Target, a bacterial Death-on-curing family protein: MTLAPVFLTLEQVLEAHREQLSLFGGSDGVRDQGLLDAALAMPRAGFGGQFAHEDIPAMAAAYLFHIVKNHPFFDGNKRVGADVALIFLALNGLKSLLTNEELVSLTLGVAEGRTSKKDATETLRRKTRRLRRGRKRP

Starting binder, a nanobody: QVQLVESGGGLVQAGGSLRLSCAASGFTVSDYNMAWFRRAPGKEREFVAAIIGPRGLLFYTDSVKGRFTISRDHAKNTVSLQMNSLRPEDTAVYYCATLHIGGGSDYWGQGTRVTVSA

Predicted structure:
Amino acid sequence: MTLAPVFLTLEQVLEAHREQLSLFGGSDGVRDQGLLDAALAMPRAGFGGQFAHEDIPAMAAAYLFHIVKNHPFFDGNKRVGADVALIFLALNGLKSLLTNEELVSLTLGVAEGRTSKKDATETLRRKTRRLRRGRKRP
Amino acid sequence: QVQLVESGGGLVQAGGSLRLSCAASGFTVSDYNMAWFRRAPGKEREFVAAIIGPRGLLFYTDSVKGRFTISRDHAKNTVSLQMNSLRPEDTAVYYCATLHIGGGSDYWGQGTRVTVSA
Repeated sequence: MTLAPVFLTLEQVLEAHREQLSLFGGSDGVRDQGLLDAALAMPRAGFGGQFAHEDIPAMAAAYLFHIVKNHPFFDGNKRVGADVALIFLALNGLKSLLTNEELVSLTLGVAEGRTSKKDATETLRRKTRRLRRGRKRP
Repeated sequence: QVQLVESGGGLVQAGGSLRLSCAASGFTVSDYNMAWFRRAPGKEREFVAAIIGPRGLLFYTDSVKGRFTISRDHAKNTVSLQMNSLRPEDTAVYYCATLHIGGGSDYWGQGTRVTVSA
């Protein structure tokens, strides 16, 4: 039995973007709304009632890849793409094992064209695990 | 050292309300992303609600949106889930958990049972 994925809404992505700018600076605003809408449609894309992205890590990779590549914001596209992908994993009961350094490397690889969506998917599949009940109990 | 203790569960009639509380020790709830998950009999654990980041971004699964409200209280070091308009399908064990984005340790409690009768 597979639970339906919890996807982020446009409003939630815009709030995540504002938070990134609050923390790290940069010009506020959406550069291209059509490209933003297209990027956010990709993780849930499908045909005949079937998702095109087969599992939660693949959908997370789609968030990262398409936000970064579509460049819909004036600033913060890399940071928002990475942040949204990790939020998506967490909302769906998974935890990223990527260090901050590994996440930056993955995101830059996507931005610079060195890392395909398939490569990003494989990385997230390898570096993701289910959230566990507490590690130690008193 | 880190503990999460849920409370506030119980038996309630459909249409009623319950407020779950999650008391944290060993860390400050406002410094962490916090979430509620639930597990209904015979089903997989599912996400219910989360409060993420210092500004408190709120996330809810579709089936509870408009009925449940997640909040945190810095003074009491608690996270709460106000559950209104309860339905039999909300019957589950509810778990409070840290929600790690980009690493960190996993912590969550033993859960509190909520039973909603028709």

The site combined a helical face with neighbouring strands and loops. Binder Phe47, Ile52, Phe59, Leu99 and Ile101 covered a hydrophobic patch around target Ile87 and Leu91. The binder's CDR2 loop reached target Glu15 and Glu19, while CDR3 ran beside target Lys95.

All structures and binding effects here were computed, not measured. Every replacement was in the binder, and numbering is sequential along each chain rather than by an antibody scheme.

## Design 1

The variant with glycine 103 to leucine and glycine 104 to alanine looked like a worse predicted binder than the start. Gly103 had grazed target Lys95 and Ser96, and the Gly104 backbone had hydrogen-bonded to Lys95. No reliable pose emerged to explain the loss.

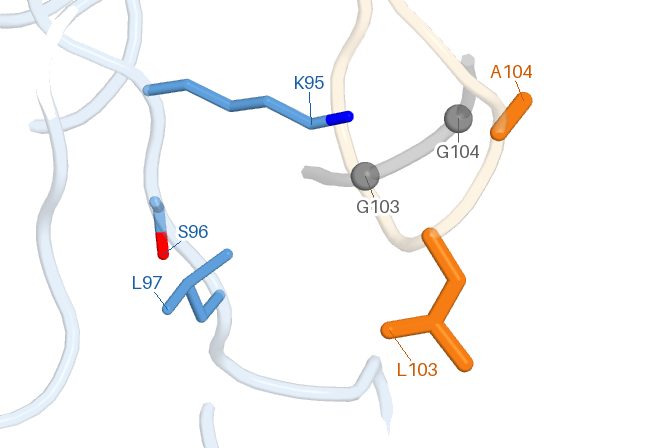
Glycine 103 to leucine and glycine 104 to alanine, overlaid on the earlier pose near target Lys95 and Ser96, with old side chains gray, new ones orange and target residues blue. These views use one predicted model apiece and draw its polar contacts as dashes; the text follows the consensus of the predictions, so the two can differ.

## Design 2

Here leucine 99 to aspartate lowered predicted binding. Leu99 had rested against target Ala90. The new pose was uncertain, but a carboxylate would probably be costly to bury against that methyl group.

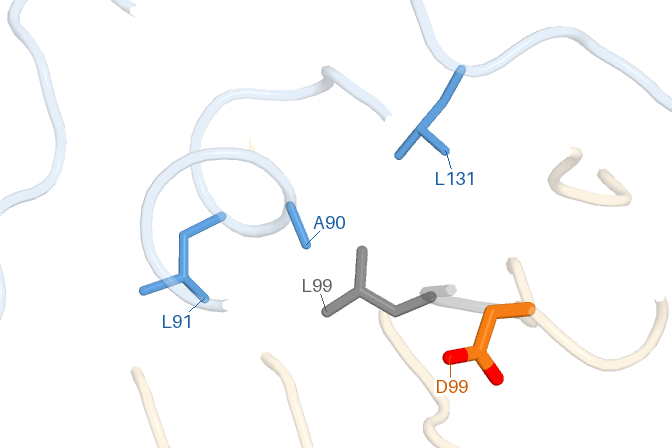
Leucine 99 to aspartate, overlaid on the earlier pose near target Ala90, Leu91 and Leu131.

## Design 3

With arginine 55 to lysine, glycine 103 to lysine and aspartate 106 to glutamate, modelled recognition was poorer than in the start. Arg55 had contacted target Glu19 and Ser22, and Asp106 had formed salt bridges with target Lys95 and Arg129. Both charges were preserved, and the unresolved pose left the cause open.

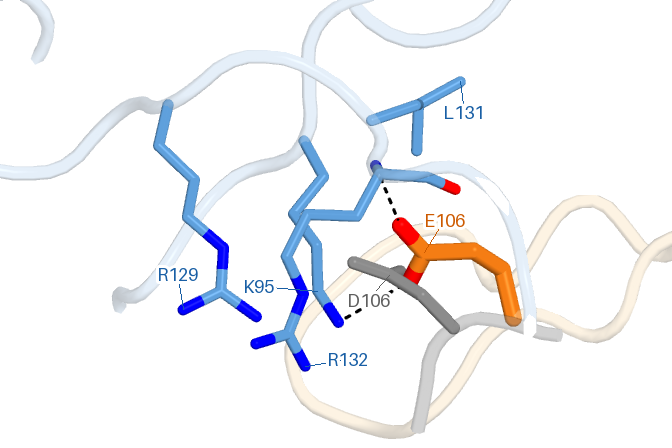
Aspartate 106 to glutamate, with target Lys95 and Arg129.

## Design 4

The predicted verdict on isoleucine 52 to threonine with serine 105 to arginine was detrimental. Ile52 had packed against target Ile87, while Ser105 had only brushed target Lys95. Lost hydrophobic contact or charge repulsion could have contributed, though there was no dependable pose to check.

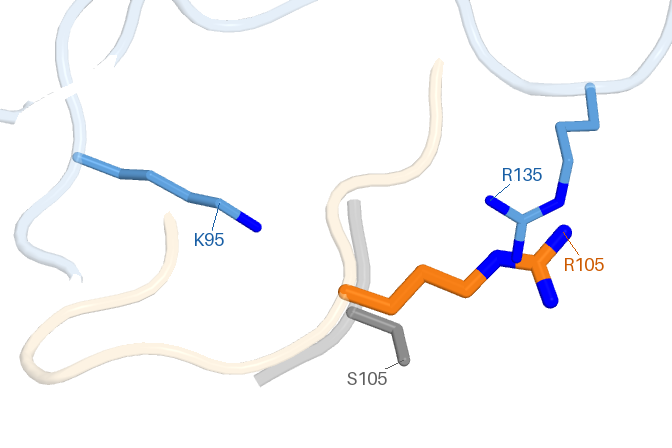
Serine 105 to arginine, with target Lys95 and Arg135.

## Design 5

Arginine 55 to tyrosine and phenylalanine 59 to glutamine were modelled together and appeared to impair binding. Phe59 had nestled among target Leu8, Gln12, Ile87 and Leu91. An amide might suit that mostly nonpolar surface poorly, but the pose was uncertain and binder Arg55 had also gone.

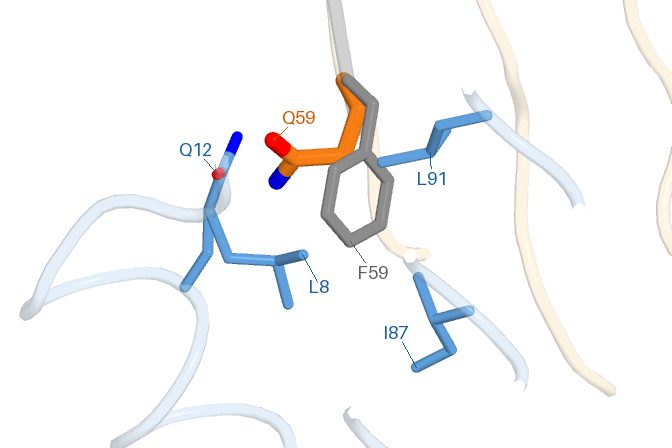
Phenylalanine 59 to glutamine, overlaid on the earlier pose near target Leu8, Gln12, Ile87 and Leu91.

## Design 6

In the leucine 57 to asparagine variant, predicted recognition was better. Leu57 had lain against target Glu15 and Ala16. Asn57 kept the Glu15 contact and hydrogen-bonded to the backbone of target Gln12. Binder Arg55 gained a salt bridge to Glu15, although binder Asp106 lost its bridge to target Arg129. The new polar contacts plausibly outweighed the losses, and this became the current lead.

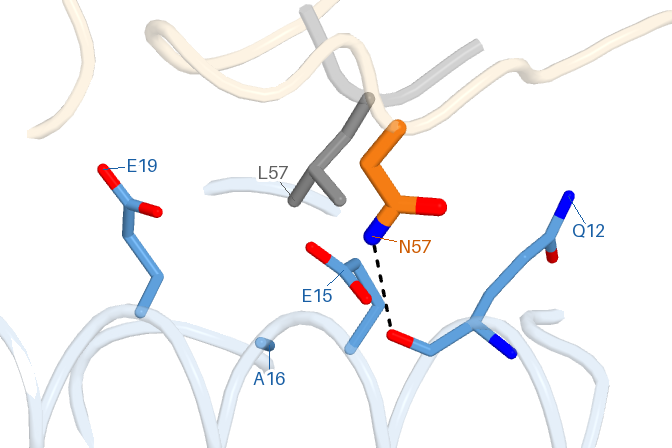
Leucine 57 to asparagine, with target Gln12, Glu15 and Ala16.

## Design 7

The phenylalanine 59 to arginine variant looked like a far worse predicted binder than the current lead. It could not be placed reliably. The likely problem was a charge where the ring had covered target Leu8, Ile87 and Leu91.

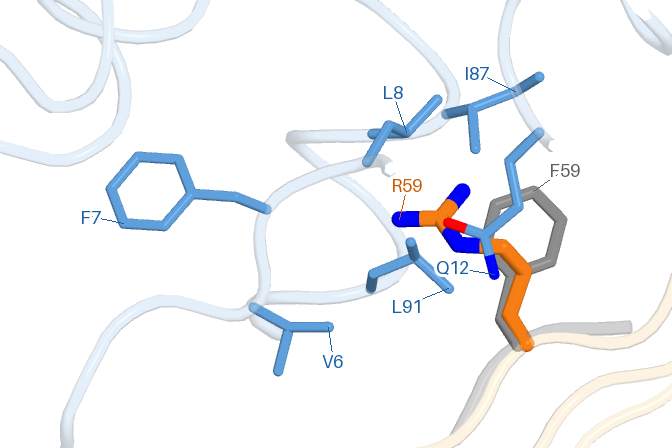
Phenylalanine 59 to arginine, overlaid on the earlier pose near target Leu8, Ile87 and Leu91.

## Design 8

Here asparagine 57 to isoleucine, isoleucine 101 to leucine and glycine 103 to proline greatly raised predicted binding. Ile57 gave up the hydrogen bond to target Gln12 and packed against Glu15 and Ala16. Leu101 retained target Leu86 and Ile87, while Pro103 reached target Leu97 and Leu98. Proline may have added nonpolar contact and stiffened the loop, but its share was not isolated. All three replacements were carried forward.

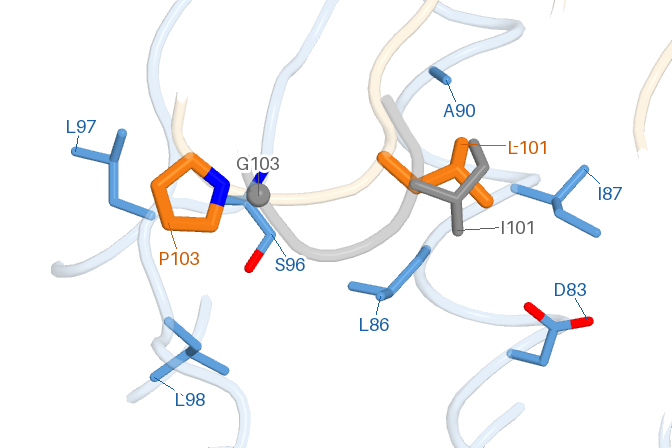
Isoleucine 101 to leucine and glycine 103 to proline, with target Leu86, Ile87, Leu97 and Leu98.

## Design 9

With histidine 100 to aspartate, proline 103 to serine and tyrosine 107 to alanine, modelled recognition was far poorer than in the current lead. Asp100 kept the backbone hydrogen bond to target Lys95. Ser103 touched target Leu97 but not Leu98, and Ala107 lost a marginal contact with target Lys136. Reduced packing at 103 was one possible cause.

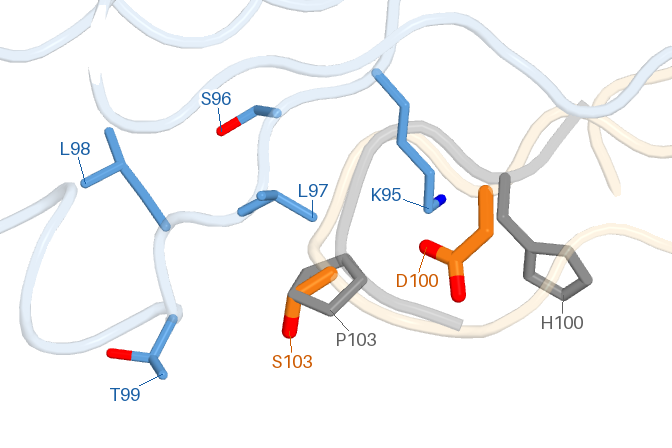
Proline 103 to serine and histidine 100 to aspartate, with target Lys95, Leu97 and Leu98.

## Design 10

The computed verdict on phenylalanine 59 to methionine was strongly detrimental. Met59 still met target Gln12, Ile87 and Leu91 but missed Leu8, and binder His100 lost its backbone bond to target Lys95. Hydrophobicity alone seemed insufficient without the ring's breadth and rigidity.

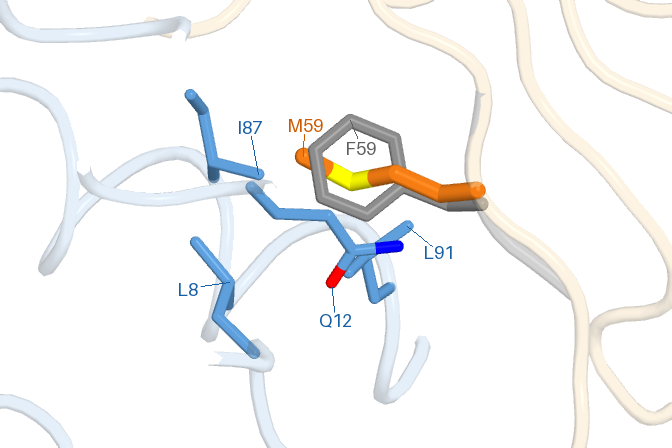
Phenylalanine 59 to methionine, with target Leu8, Gln12, Ile87 and Leu91.

## Design 11

Glycine 53 to leucine was modelled and appeared to impair binding severely. Gly53 had skimmed target Glu19, and Leu53 made no consistent contact. The contacts did not explain the drop; the loop may have needed glycine's small size or backbone freedom.

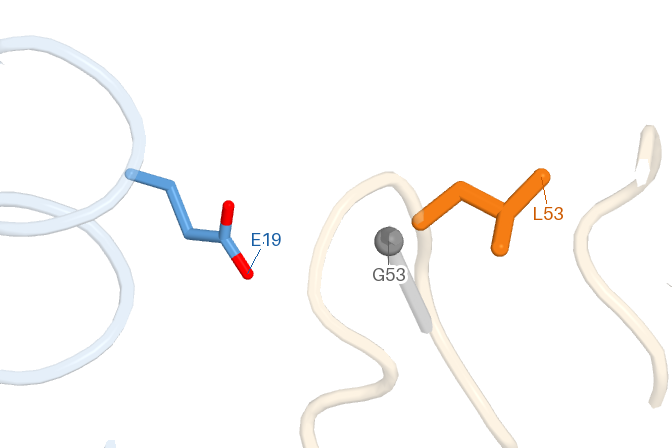
Glycine 53 to leucine, with target Glu19.

## Design 12

In the leucine 101 to tyrosine variant, predicted recognition was much poorer. Tyr101 kept target Leu86 but lost Ile87. Binder Gly102 gained a backbone bond to target Ser96, yet binder His100 lost its bond to target Lys95, and Pro103 left target Leu97 and Leu98. The bulky ring probably displaced the loop.

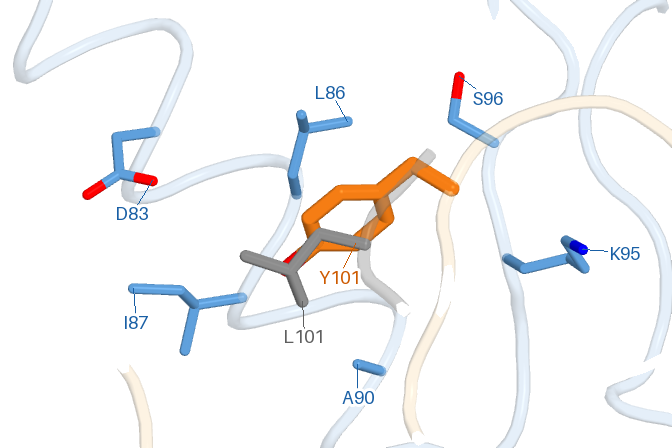
Leucine 101 to tyrosine, with target Leu86, Ile87, Lys95 and Ser96.

## Design 13

The variant with isoleucine 57 to leucine, leucine 101 to asparagine and glycine 102 to glutamine looked like a far worse predicted binder. The old residues had engaged target Glu15, Ala16, Leu86, Ile87 and Lys95. A polar residue at 101 was a plausible liability, but no trustworthy pose emerged.

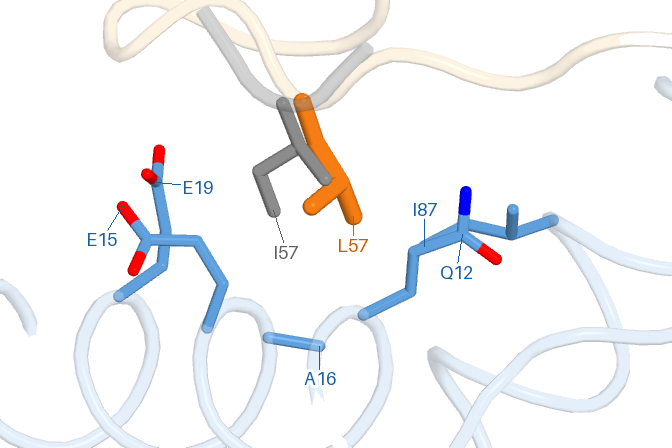
Isoleucine 57 to leucine, with target Gln12, Glu15 and Ala16.

## Design 14

Here isoleucine 52 to tyrosine and phenylalanine 59 to threonine sharply lowered predicted binding. Both original side chains had leaned on target Ile87. Enlarging one while shrinking the other may have spoiled that fit, though the new arrangement was uncertain.

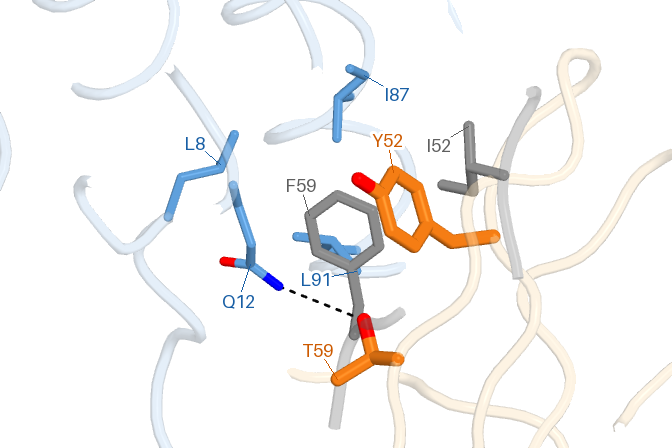
Phenylalanine 59 to threonine and isoleucine 52 to tyrosine, with target Leu8, Ile87 and Leu91.

## Design 15

With proline 54 to arginine and histidine 100 to serine, modelled recognition improved over the current lead. Pro54 had packed against target Glu19, whereas Arg54 hydrogen-bonded to it through the backbone, plausibly using the amide hydrogen that proline lacks. Ser100 bonded to target Lys95 in place of the histidine's backbone bond, and binder Arg55 gained contact with target Arg18. Both replacements were kept, their separate effects unknown.

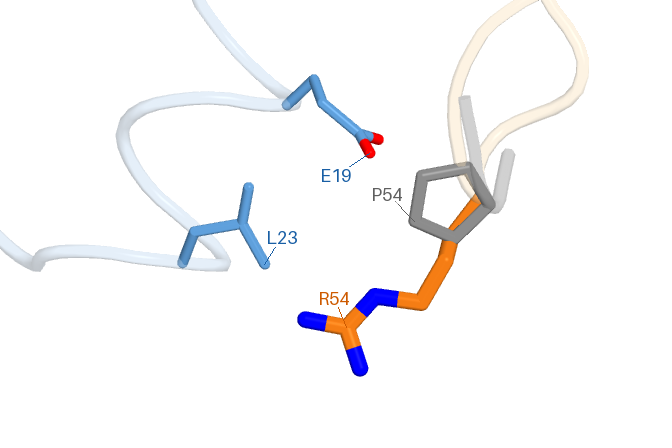
Proline 54 to arginine, with target Glu19 and Leu23.

## Design 16

The predicted verdict on leucine 58 to tyrosine, leucine 101 to serine and glycine 104 to aspartate was strongly detrimental. Positions 58 and 104 kept their backbone bonds to target Gln12 and Lys95. However, Ser101 lost target Ile87, Pro103 lost target Leu97, and Arg55 lost its salt bridge to target Glu15. Serine was perhaps too small and polar to anchor the loop.

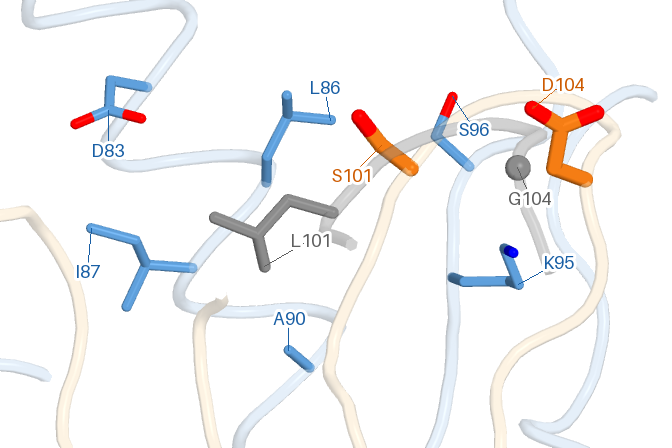
Leucine 101 to serine and glycine 104 to aspartate, with target Leu86, Ile87 and Lys95.

## Design 17

Arginine 54 to serine and phenylalanine 59 to leucine were modelled together and appeared to impair binding greatly. Ser54 kept the backbone bond to target Glu19 and added a side-chain bond. Leu59 lost target Leu8 and Ile87, making it the likelier, though unproven, cause.

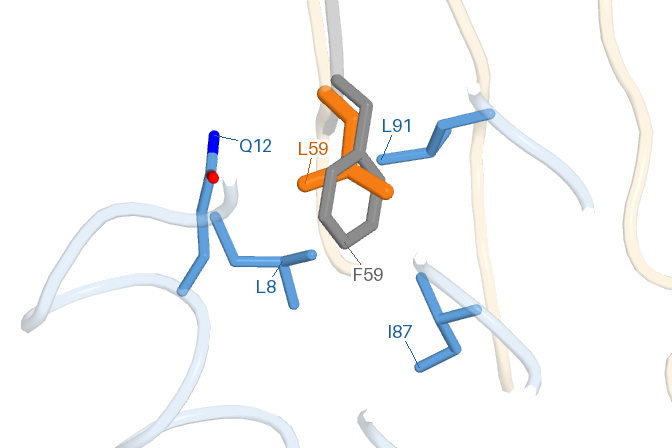
Phenylalanine 59 to leucine, with target Leu8, Gln12, Ile87 and Leu91.

## Design 18

With glycine 102 to glutamate and proline 103 to valine, predicted recognition was much poorer. Glu102 preserved the backbone bond to target Lys95, but binder Ser100 lost its bond there. Val103 reached target Leu97 but not Leu98. Either replacement could have altered the loop's shape.

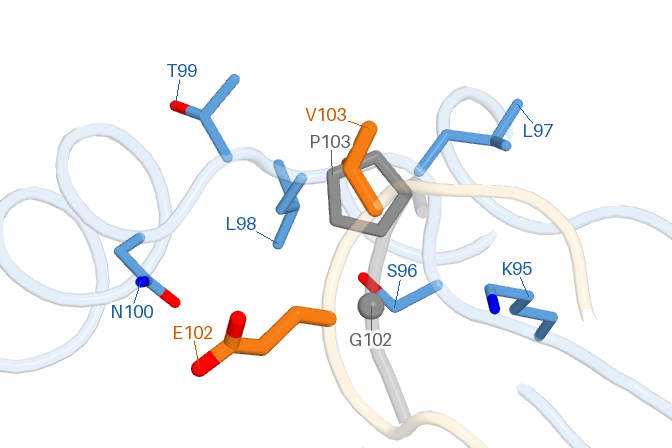
Proline 103 to valine and glycine 102 to glutamate, with target Lys95, Leu97 and Leu98.

## What the predictions favored

Design 15 was the best overall, with far better predicted binding than the start. It carried Arg54, Ile57, Ser100, Leu101 and Pro103, and its interface was modelled with confidence.

Final sequence: QVQLVESGGGLVQAGGSLRLSCAASGFTVSDYNMAWFRRAPGKEREFVAAIIGRRGILFYTDSVKGRFTISRDHAKNTVSLQMNSLRPEDTAVYYCATLSLGPGSDYWGQGTRVTVSA

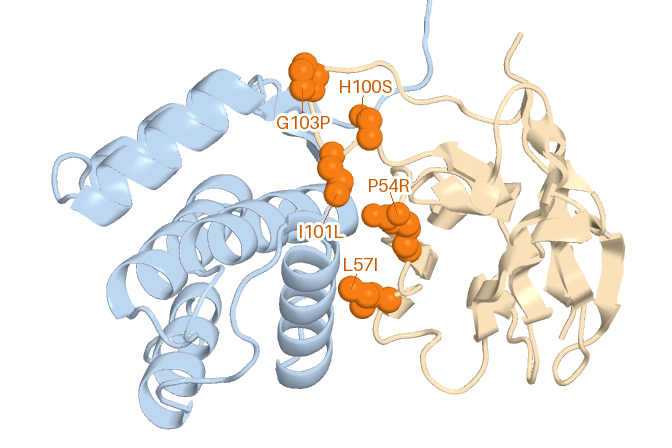
The whole final complex, with the target pale blue, the binder pale orange and side chains that differ from the start as orange spheres.

The predictions favored closely fitted hydrophobic side chains around target Ile87. The clearest preferences were phenylalanine at binder position 59, where even methionine fell far short, and a medium aliphatic residue at 101. Binder Ile52 and Leu99 covered the same patch, while framework Phe47 and Trp108 extended the interface but were never varied.

Along target Lys95 to Leu98, the favored CDR3 had serine at 100, proline at 103 between glycines, and a salt-bridging aspartate at 106. Facing target Glu15 and Glu19, the favored CDR2 had glycine at 53, a backbone hydrogen-bond donor at 54 and arginine at 55. Position 57 accommodated either asparagine or isoleucine. Many of these preferences came from combined replacements and were therefore less certain.

The predictions argued against charge at binder positions 59 or 99, smaller side chains at 59, and added bulk at 53 or 101. More tentatively, they disfavored small polar residues at 101 and giving up the proline at 103.